The site on FlhE, a protein from Halomonas, poses a problem of mixed chemistry. Its strands display positively charged arginines beside aromatic and aliphatic side chains, so a binder must cover greasy surface while accommodating charges that prefer water.

Target sequence: MKLRTALALVGMLVAADAHATGSWSQQVPGPLLTSPGRTVETLLSPPDAASLSGQLVTRVRWRFDHDSAPGGFEGSLCHQEACVEVIHPFGWTDALYGKPADRSLHFRFRRLSPQGPPIKIRYLQVIVDYR

The starting minibinder, 82 residues long, meets the site with two helices: HSLEEEIDELMFELQKYQDKFSKKQYRLYKYIWFNFMDYQLEKAKAKKGEEEEEEEEPALSKEELKQFKKYLKIMLKEVKEQ

In silico complex, binder last:
Amino acid sequence: MKLRTALALVGMLVAADAHATGSWSQQVPGPLLTSPGRTVETLLSPPDAASLSGQLVTRVRWRFDHDSAPGGFEGSLCHQEACVEVIHPFGWTDALYGKPADRSLHFRFRRLSPQGPPIKIRYLQVIVDYR
Amino acid sequence: HSLEEEIDELMFELQKYQDKFSKKQYRLYKYIWFNFMDYQLEKAKAKKGEEEEEEEEPALSKEELKQFKKYLKIMLKEVKEQ
């Protein structure tokens, strides 16, 4: 008797999320972007970095609010020197896969609009999945 | 698969089509993303102890999660046809 059903293939697809063994999250106030062209960094640290020794990032999710018109600023989300572009005020990335999960992340925001009031970034949040 | 894992997968897949979203699709997707992320953040505040009897008004009910899954499935079908 041969069980030729494709059980193994389905199992691998279902296990995609099984790679993460935990997550940490952080929320901080966002910056005020006042000066065109100036980069502002905002740090998000794991609440208990010591518990994460040896753990590796799998996925990162972010969100924030802002009051900018389209194209008024640019952003990136960085793990040390590895950065990913933040095009939308919410999203996910696996571009930091395998980085140490016990390190802080930081956003880099740069105001592009030459005119208008300061741009307020608010409720800056991340969820970092790790294995 | 848990319901939450299914919602995650749908949202991750839908992100690939974000450039194709209509205004209505973008607003709905953002609404779901923010509410589901709130739900996940509240669960991440889970402390020690599994005293689940405390039933602290979860941010989303199971019925709401099922509705999110339904909307996301419909949206995924729509963007693949656009």

All structures here are computed, and each outcome reflects an assessment of the modelled interface rather than a measurement. Each mutant is made from, and compared with, the best design so far, called the incumbent.

## Mutant 1: Lys30 and Gln40

Changing lysine 30 to methionine and glutamine 40 to aspartate, both in helix 2, makes predicted affinity far lower. Lys30 had rested on target Phe90, and Gln40 had hydrogen-bonded to target Arg61. The mutant cannot be placed reliably, so its contacts offer no explanation.

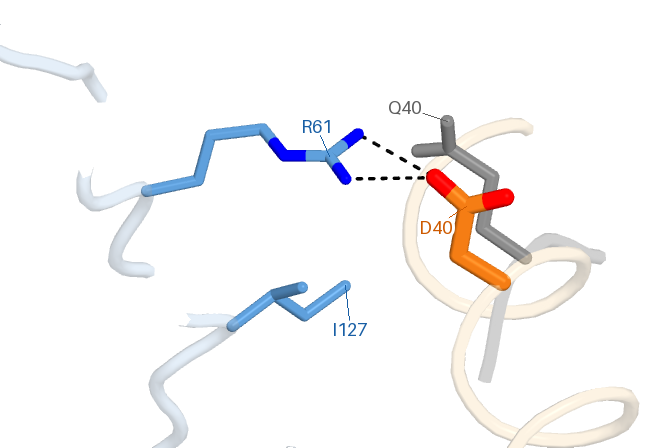
Glutamine 40 (gray) to aspartate (orange), with target Arg61 and Ile127 in blue. Only one of the repeated predictions is pictured each time, with dashes for its possible hydrogen bonds; only those that persist from model to model count as bonds in the text.

## Mutant 2: Asp8

Aspartate 8 to methionine, in helix 1, gives a predicted gain and is carried forward. A salt bridge with target Arg61 gives way to a glancing contact. Charged groups must shed water to pair, and this bridge may have repaid little of that cost.

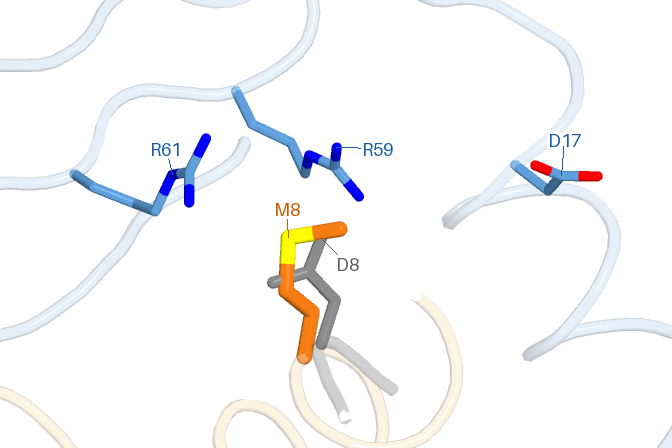
Aspartate 8 to methionine, with target Asp17, Arg59 and Arg61.

## Mutant 3: Gln18 and Met37

With glutamine 18 to asparagine in helix 1 and methionine 37 to leucine in helix 2, the modelled interaction gets much weaker. Gln18 had lain against target His88, and Met37 against target Arg63 and Ile127. Both replacements have less reach, but no trustworthy complex emerges to show whether that matters.

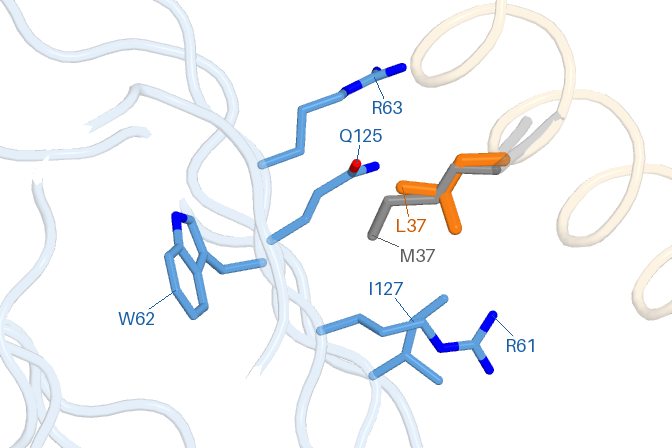
Methionine 37 to leucine, with target Arg61, Trp62, Arg63, Gln125 and Ile127.

## Mutant 4: Gln15

Glutamine 15 to arginine, in helix 1, brings a large predicted loss. The glutamine had touched target Gly91 and Trp92, hydrogen-bonding to the latter's backbone. Added positive charge may suit an arginine-rich site poorly, though the mutant's placement is too uncertain to tell.

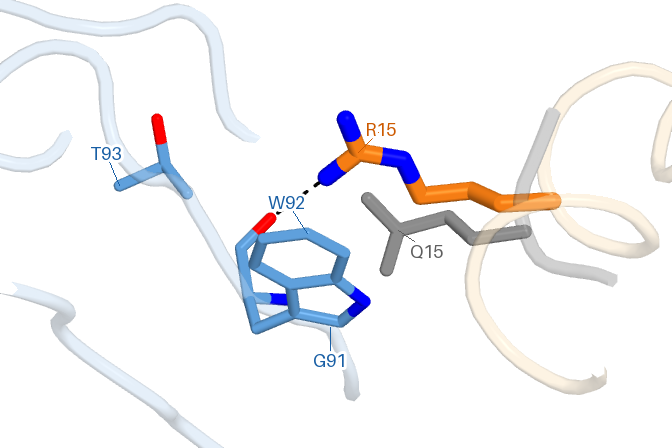
Glutamine 15 to arginine, with target Gly91, Trp92 and Thr93.

## Mutant 5: Gln15

Mutating glutamine 15 to tyrosine leaves predicted affinity much lower. Again there is no dependable binding arrangement. In this version of the binder, a rigid ring may be unable to replace the amide that bonds to the backbone of target Trp92.

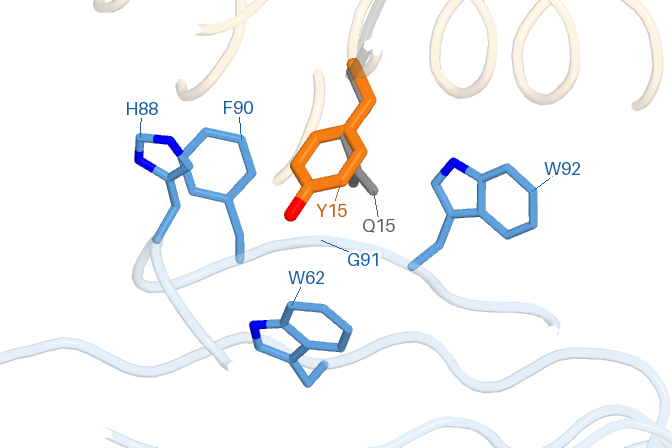
Glutamine 15 to tyrosine, overlaid on the earlier design's pose, with target Phe90, Gly91 and Trp92.

## Mutant 6: Phe34 and Leu41

Phenylalanine 34 to alanine and leucine 41 to isoleucine, both in helix 2, produce a large predicted gain and a new incumbent. Ala34 still touches target Arg63 but gives up a backbone hydrogen bond to it, along with contact with target Phe90. Ile41 keeps target Ile127 and adds Gln125.

Elsewhere, binder Tyr26 now packs against and hydrogen-bonds to target His88, and binder Trp33 bonds to the backbone of target Trp62. Removing a bulky ring may let the helix settle better, but neither mutation is tested alone.

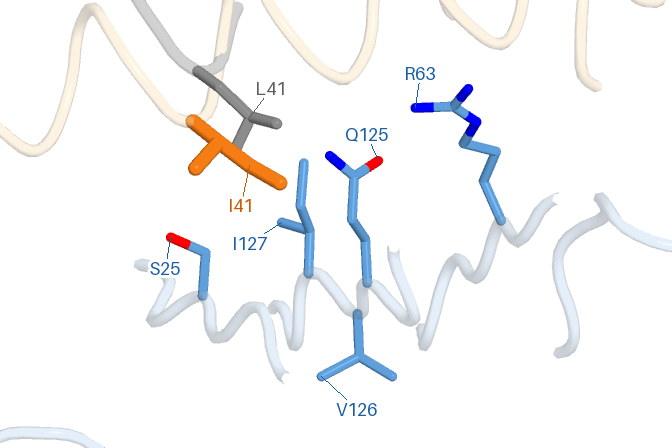
Leucine 41 to isoleucine, with target Ser25, Gln125 and Ile127.

## Mutant 7: Asp38 and Ala44

After aspartate 38 to asparagine and alanine 44 to isoleucine, in helix 2, the modelled interaction gets stronger, and both are kept. Asn38 loses the salt bridge to target Arg63 but retains a hydrogen bond to target Gln125. Where alanine made no lasting contact, Ile44 covers target Ser23, Trp24, Ser25 and Ile127, and binder Ile41 also reaches Ser25. The wider packing plausibly helps, although the two mutations share the result.

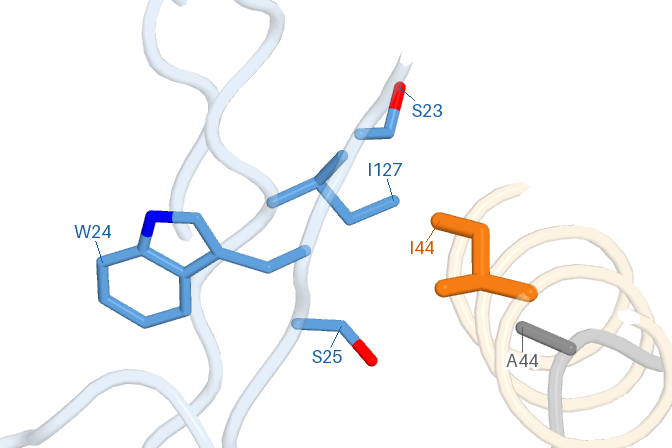
Alanine 44 to isoleucine, with target Ser23, Trp24, Ser25 and Ile127.

## Mutant 8: Phe12

Phenylalanine 12 to aspartate, in helix 1, lowers predicted affinity. The ring had lain across target Arg59, Arg61 and Trp92. Aspartate forms a salt bridge with Arg59 and still touches and hydrogen-bonds to Trp92, while binder Tyr26 loses its packing against target His88. The charge pair apparently cannot replace the ring's broad surface here.

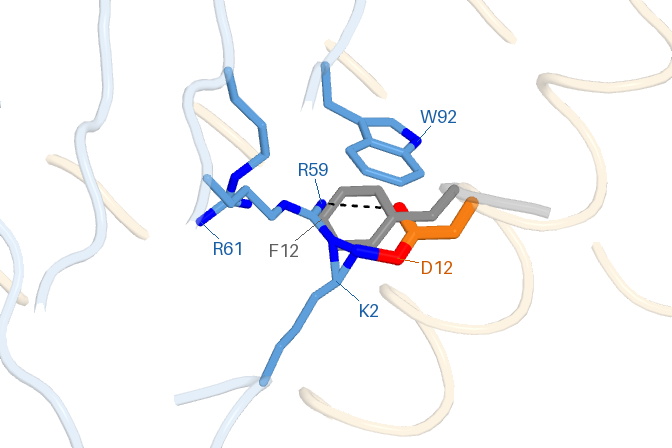
Phenylalanine 12 to aspartate, with target Lys2, Arg59, Arg61 and Trp92.

## Mutant 9: Lys48

Lysine 48 to arginine, in helix 2, leaves predicted affinity about the same. Arginine reaches target Trp24, whereas lysine had no stable partner. This peripheral contact seems to add little, and the incumbent stays.

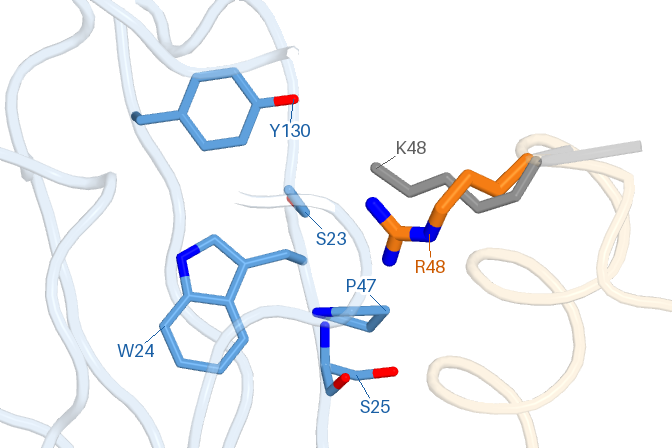
Lysine 48 to arginine, with target Ser23, Trp24 and Pro47.

## Mutant 10: Phe12 and Gln18

Pairing phenylalanine 12 to aspartate with glutamine 18 to valine yields no clear predicted change. Asp12 again trades ring packing for a salt bridge to target Arg59, and Val18 touches target Phe90 as well as His88. Binder Asp19 gains a hydrogen bond to His88, while binder Gln15 loses its bond to target Trp92. Since Asp12 alone was a loss, valine may be compensating.

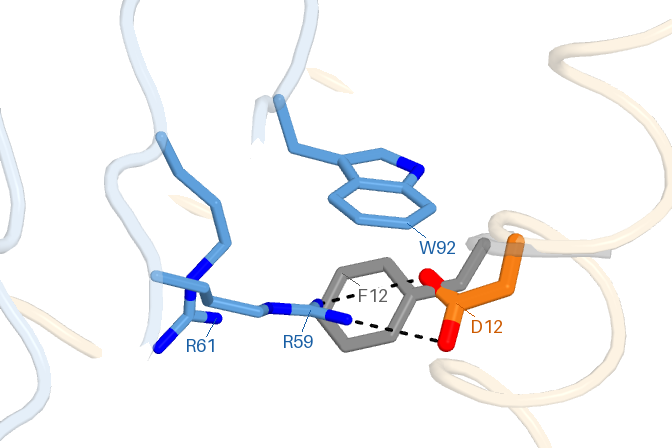
Phenylalanine 12 to aspartate, with target Arg59, Arg61 and Trp92.

## Mutant 11: Gln18 and Lys45

With glutamine 18 to valine and, in helix 2, lysine 45 to glutamate, the modelled interaction holds level. Val18 again adds target Phe90, and the previously unengaged position 45 grazes target Ser25 and Gln27. Binder Gln15 and Trp33 gain packing, perhaps offset by the loss of binder Phe12's backbone hydrogen bond to target Trp92.

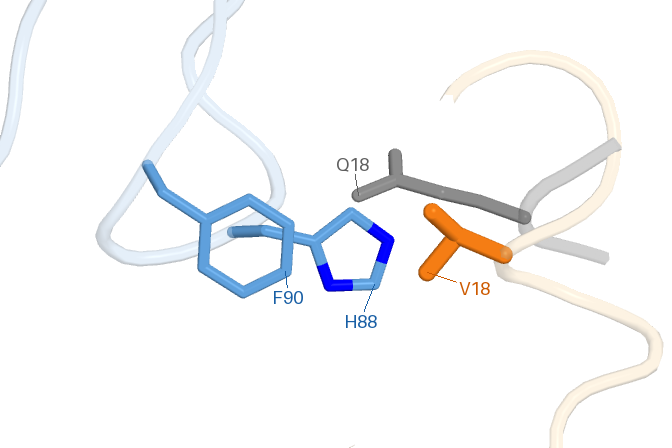
Glutamine 18 to valine, with target His88 and Phe90.

## Mutant 12: Lys48

Lysine 48 to methionine makes little difference to predicted affinity. Unlike lysine, methionine settles against target Pro47, but as with arginine, a new contact here brings no evident benefit.

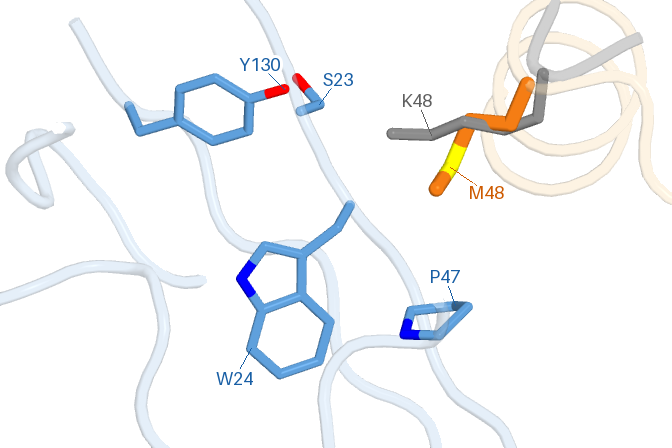
Lysine 48 to methionine, with target Trp24, Pro47 and Tyr130.

## Mutant 13: Met8 and Trp33

Methionine 8 to glutamine, together with tryptophan 33 to methionine in helix 2, results in a predicted loss. Gln8 gains a hydrogen bond to target Arg61. Trp33 had spanned target Arg63, Phe90, Gly91 and Trp92 and bonded to the Trp62 backbone; Met33 retains only Phe90. Binder Tyr26 also lets go of target His88. Losing the broad indole and its hydrogen-bond donor is the likelier cause, though it is not isolated.

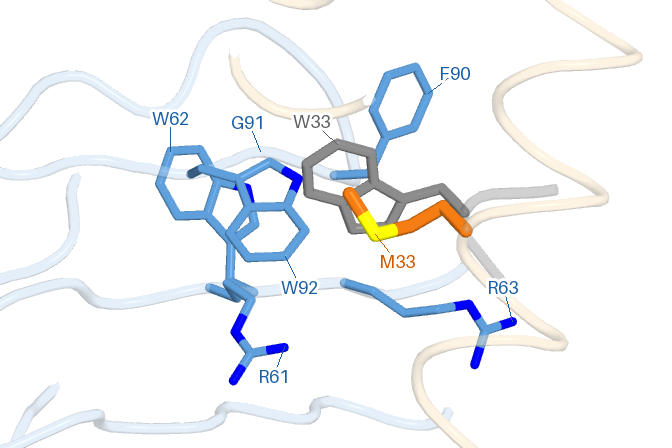
Tryptophan 33 to methionine, with target Trp62, Arg63, Phe90 and Trp92.

## Mutant 14: Gln15 and Lys48

Glutamine 15 to methionine plus lysine 48 to alanine keeps predicted affinity roughly level. Position 15 shifts from target Trp92 to Phe90, and both its hydrogen bond to Trp92 and that of binder Phe12 disappear. Binder Gln18 now bonds to target His88 and binder Trp33 meets target Arg61, possibly compensating. Position 48 remains unengaged.

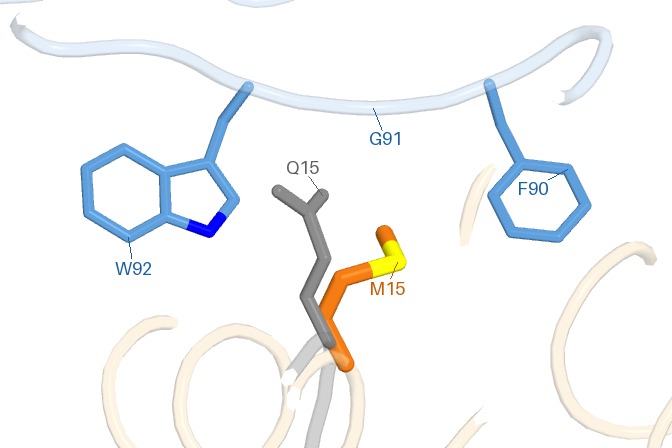
Glutamine 15 to methionine, with target Phe90, Gly91 and Trp92.

## Mutant 15: Gln15 and Tyr29

Combining glutamine 15 to methionine with tyrosine 29 to phenylalanine, in helix 2, gives neither a predicted gain nor a loss. The same hydrogen bonds vanish, but Met15 lies along target Phe90, Gly91 and Trp92, and binder Met8 and Trp33 press against target Arg61. Phe29 keeps its contact with target Phe90, suggesting that the hydroxyl is dispensable.

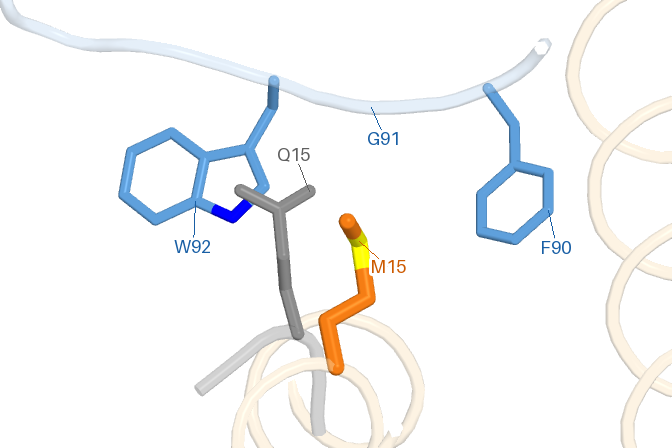
Glutamine 15 to methionine, beside target Phe90, Gly91 and Trp92.

## Mutant 16: Met8 and Gln15

Methionine 8 to glutamate and glutamine 15 to tyrosine leave the modelled interaction about as strong. Glu8 restores a salt bridge to target Arg61, while Tyr15 exchanges a hydrogen bond for packing across target Phe90, Gly91 and Trp92. The same tyrosine was very costly in mutant 5, so either Glu8 or the intervening helix 2 mutations may make it tolerable.

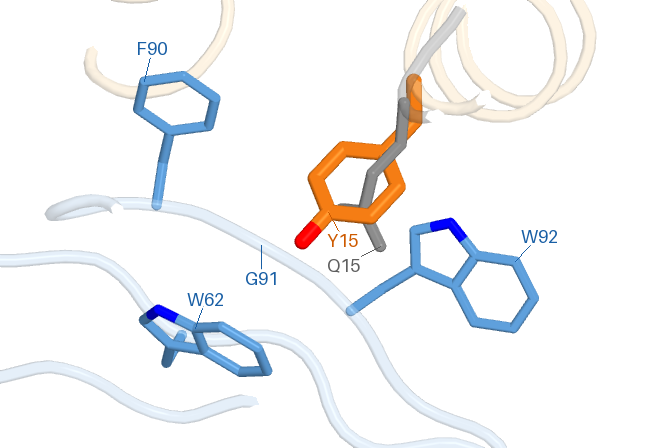
Glutamine 15 to tyrosine, with target Trp62, Phe90, Gly91 and Trp92.

## Mutant 17: Gln18 and Lys30

With glutamine 18 to glutamate and lysine 30 to arginine, predicted affinity is lower. Glu18 hydrogen-bonds to target His88, and Arg30 keeps target Phe90 while adding Pro89 and a salt bridge to Asp65. Binder Tyr26, however, loses its hydrogen bond to His88. That may matter, but the contacts do not clearly explain the result.

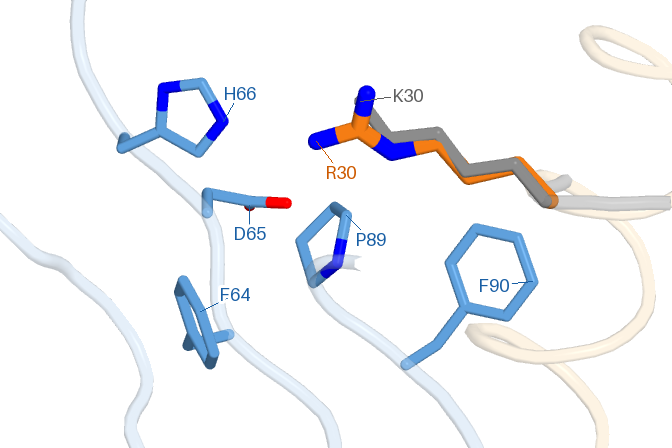
Lysine 30 to arginine, with target Asp65, Pro89 and Phe90.

## Mutant 18: Gln15 and Tyr26

Glutamine 15 to aspartate and, in helix 2, tyrosine 26 to glutamate weaken the modelled interaction. Asp15 still touches target Trp92 but no longer bonds to its backbone. Glu26 abandons target His88 and Phe90, and binder Tyr29 and Ala34 lose packing too. New hydrogen bonds from binder Gln18 and Asp19 apparently fail to compensate.

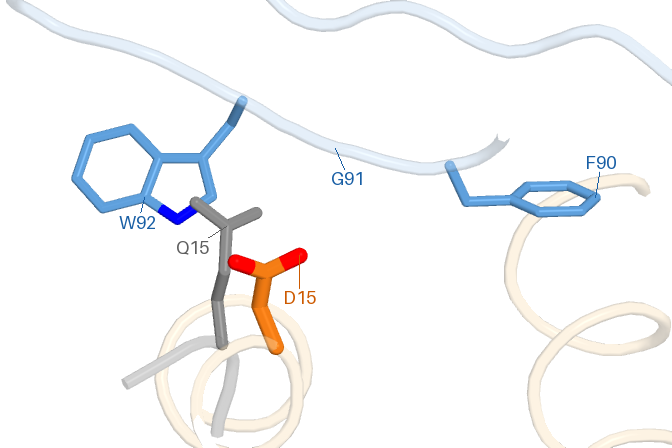
Glutamine 15 to aspartate, with target Phe90, Gly91 and Trp92.

## Mutant 19: Glu9 and Tyr26

Glutamate 9 to histidine, in helix 1, and tyrosine 26 to isoleucine bring a predicted loss. Position 9, previously free, only brushes target Leu13, while Ile26 loses target His88 and Phe90. Both Tyr26 replacements come with other mutations, but together they suggest that the tyrosine's reach and hydroxyl matter.

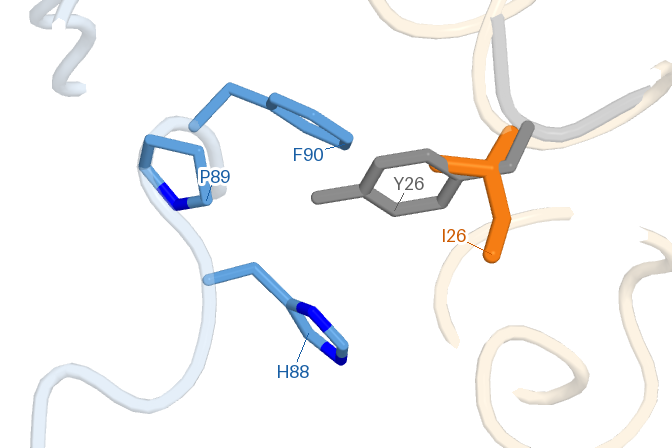
Tyrosine 26 to isoleucine, with target His88, Pro89 and Phe90.

## What the predictions favor

Mutant 7 is the best design overall, with predicted affinity far higher than at the start. It carries Met8, Ala34, Asn38, Ile41 and Ile44.

Final sequence: HSLEEEIMELMFELQKYQDKFSKKQYRLYKYIWANFMNYQIEKIKAKKGEEEEEEEEPALSKEELKQFKKYLKIMLKEVKEQ

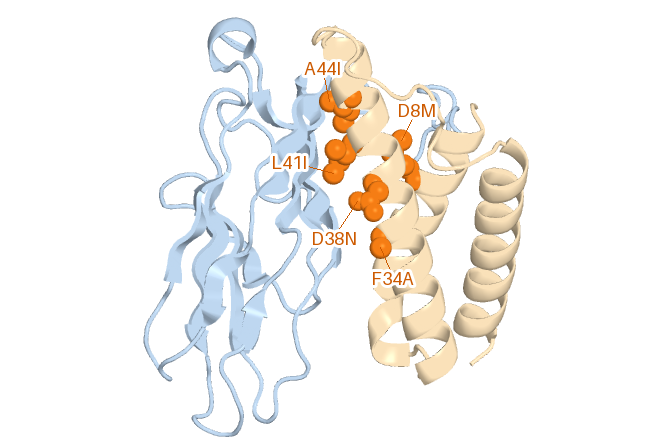
The final complex, with the target pale blue, the binder pale orange and side chains that differ from the start as orange spheres.

The predictions favor broad packing supported by neutral hydrogen bonds. At the center, binder Trp33 supplies a large ring and a bond to the target backbone, flexible Met37 lies across the strands, and Gln40 bonds to target Arg61. Aromatic rings also suit position 26, against target His88 and Phe90, and position 12, against target Arg59, Arg61 and Trp92. Two combinations are favored as pairs: a small residue at 34 with isoleucine at 41, and a neutral amide at 38 with isoleucine at 44.

Position 48 is permissive, while position 15 accepts large neutral side chains in some settings. The predictions argue against stripping the rings from positions 26 and 33, and for caution in shortening Met37 or Gln40 or placing arginine at 15. Despite the target's positive charges, they give no reason to trade packing for salt bridges: no mutant that adds one raises predicted affinity, and two that remove one do.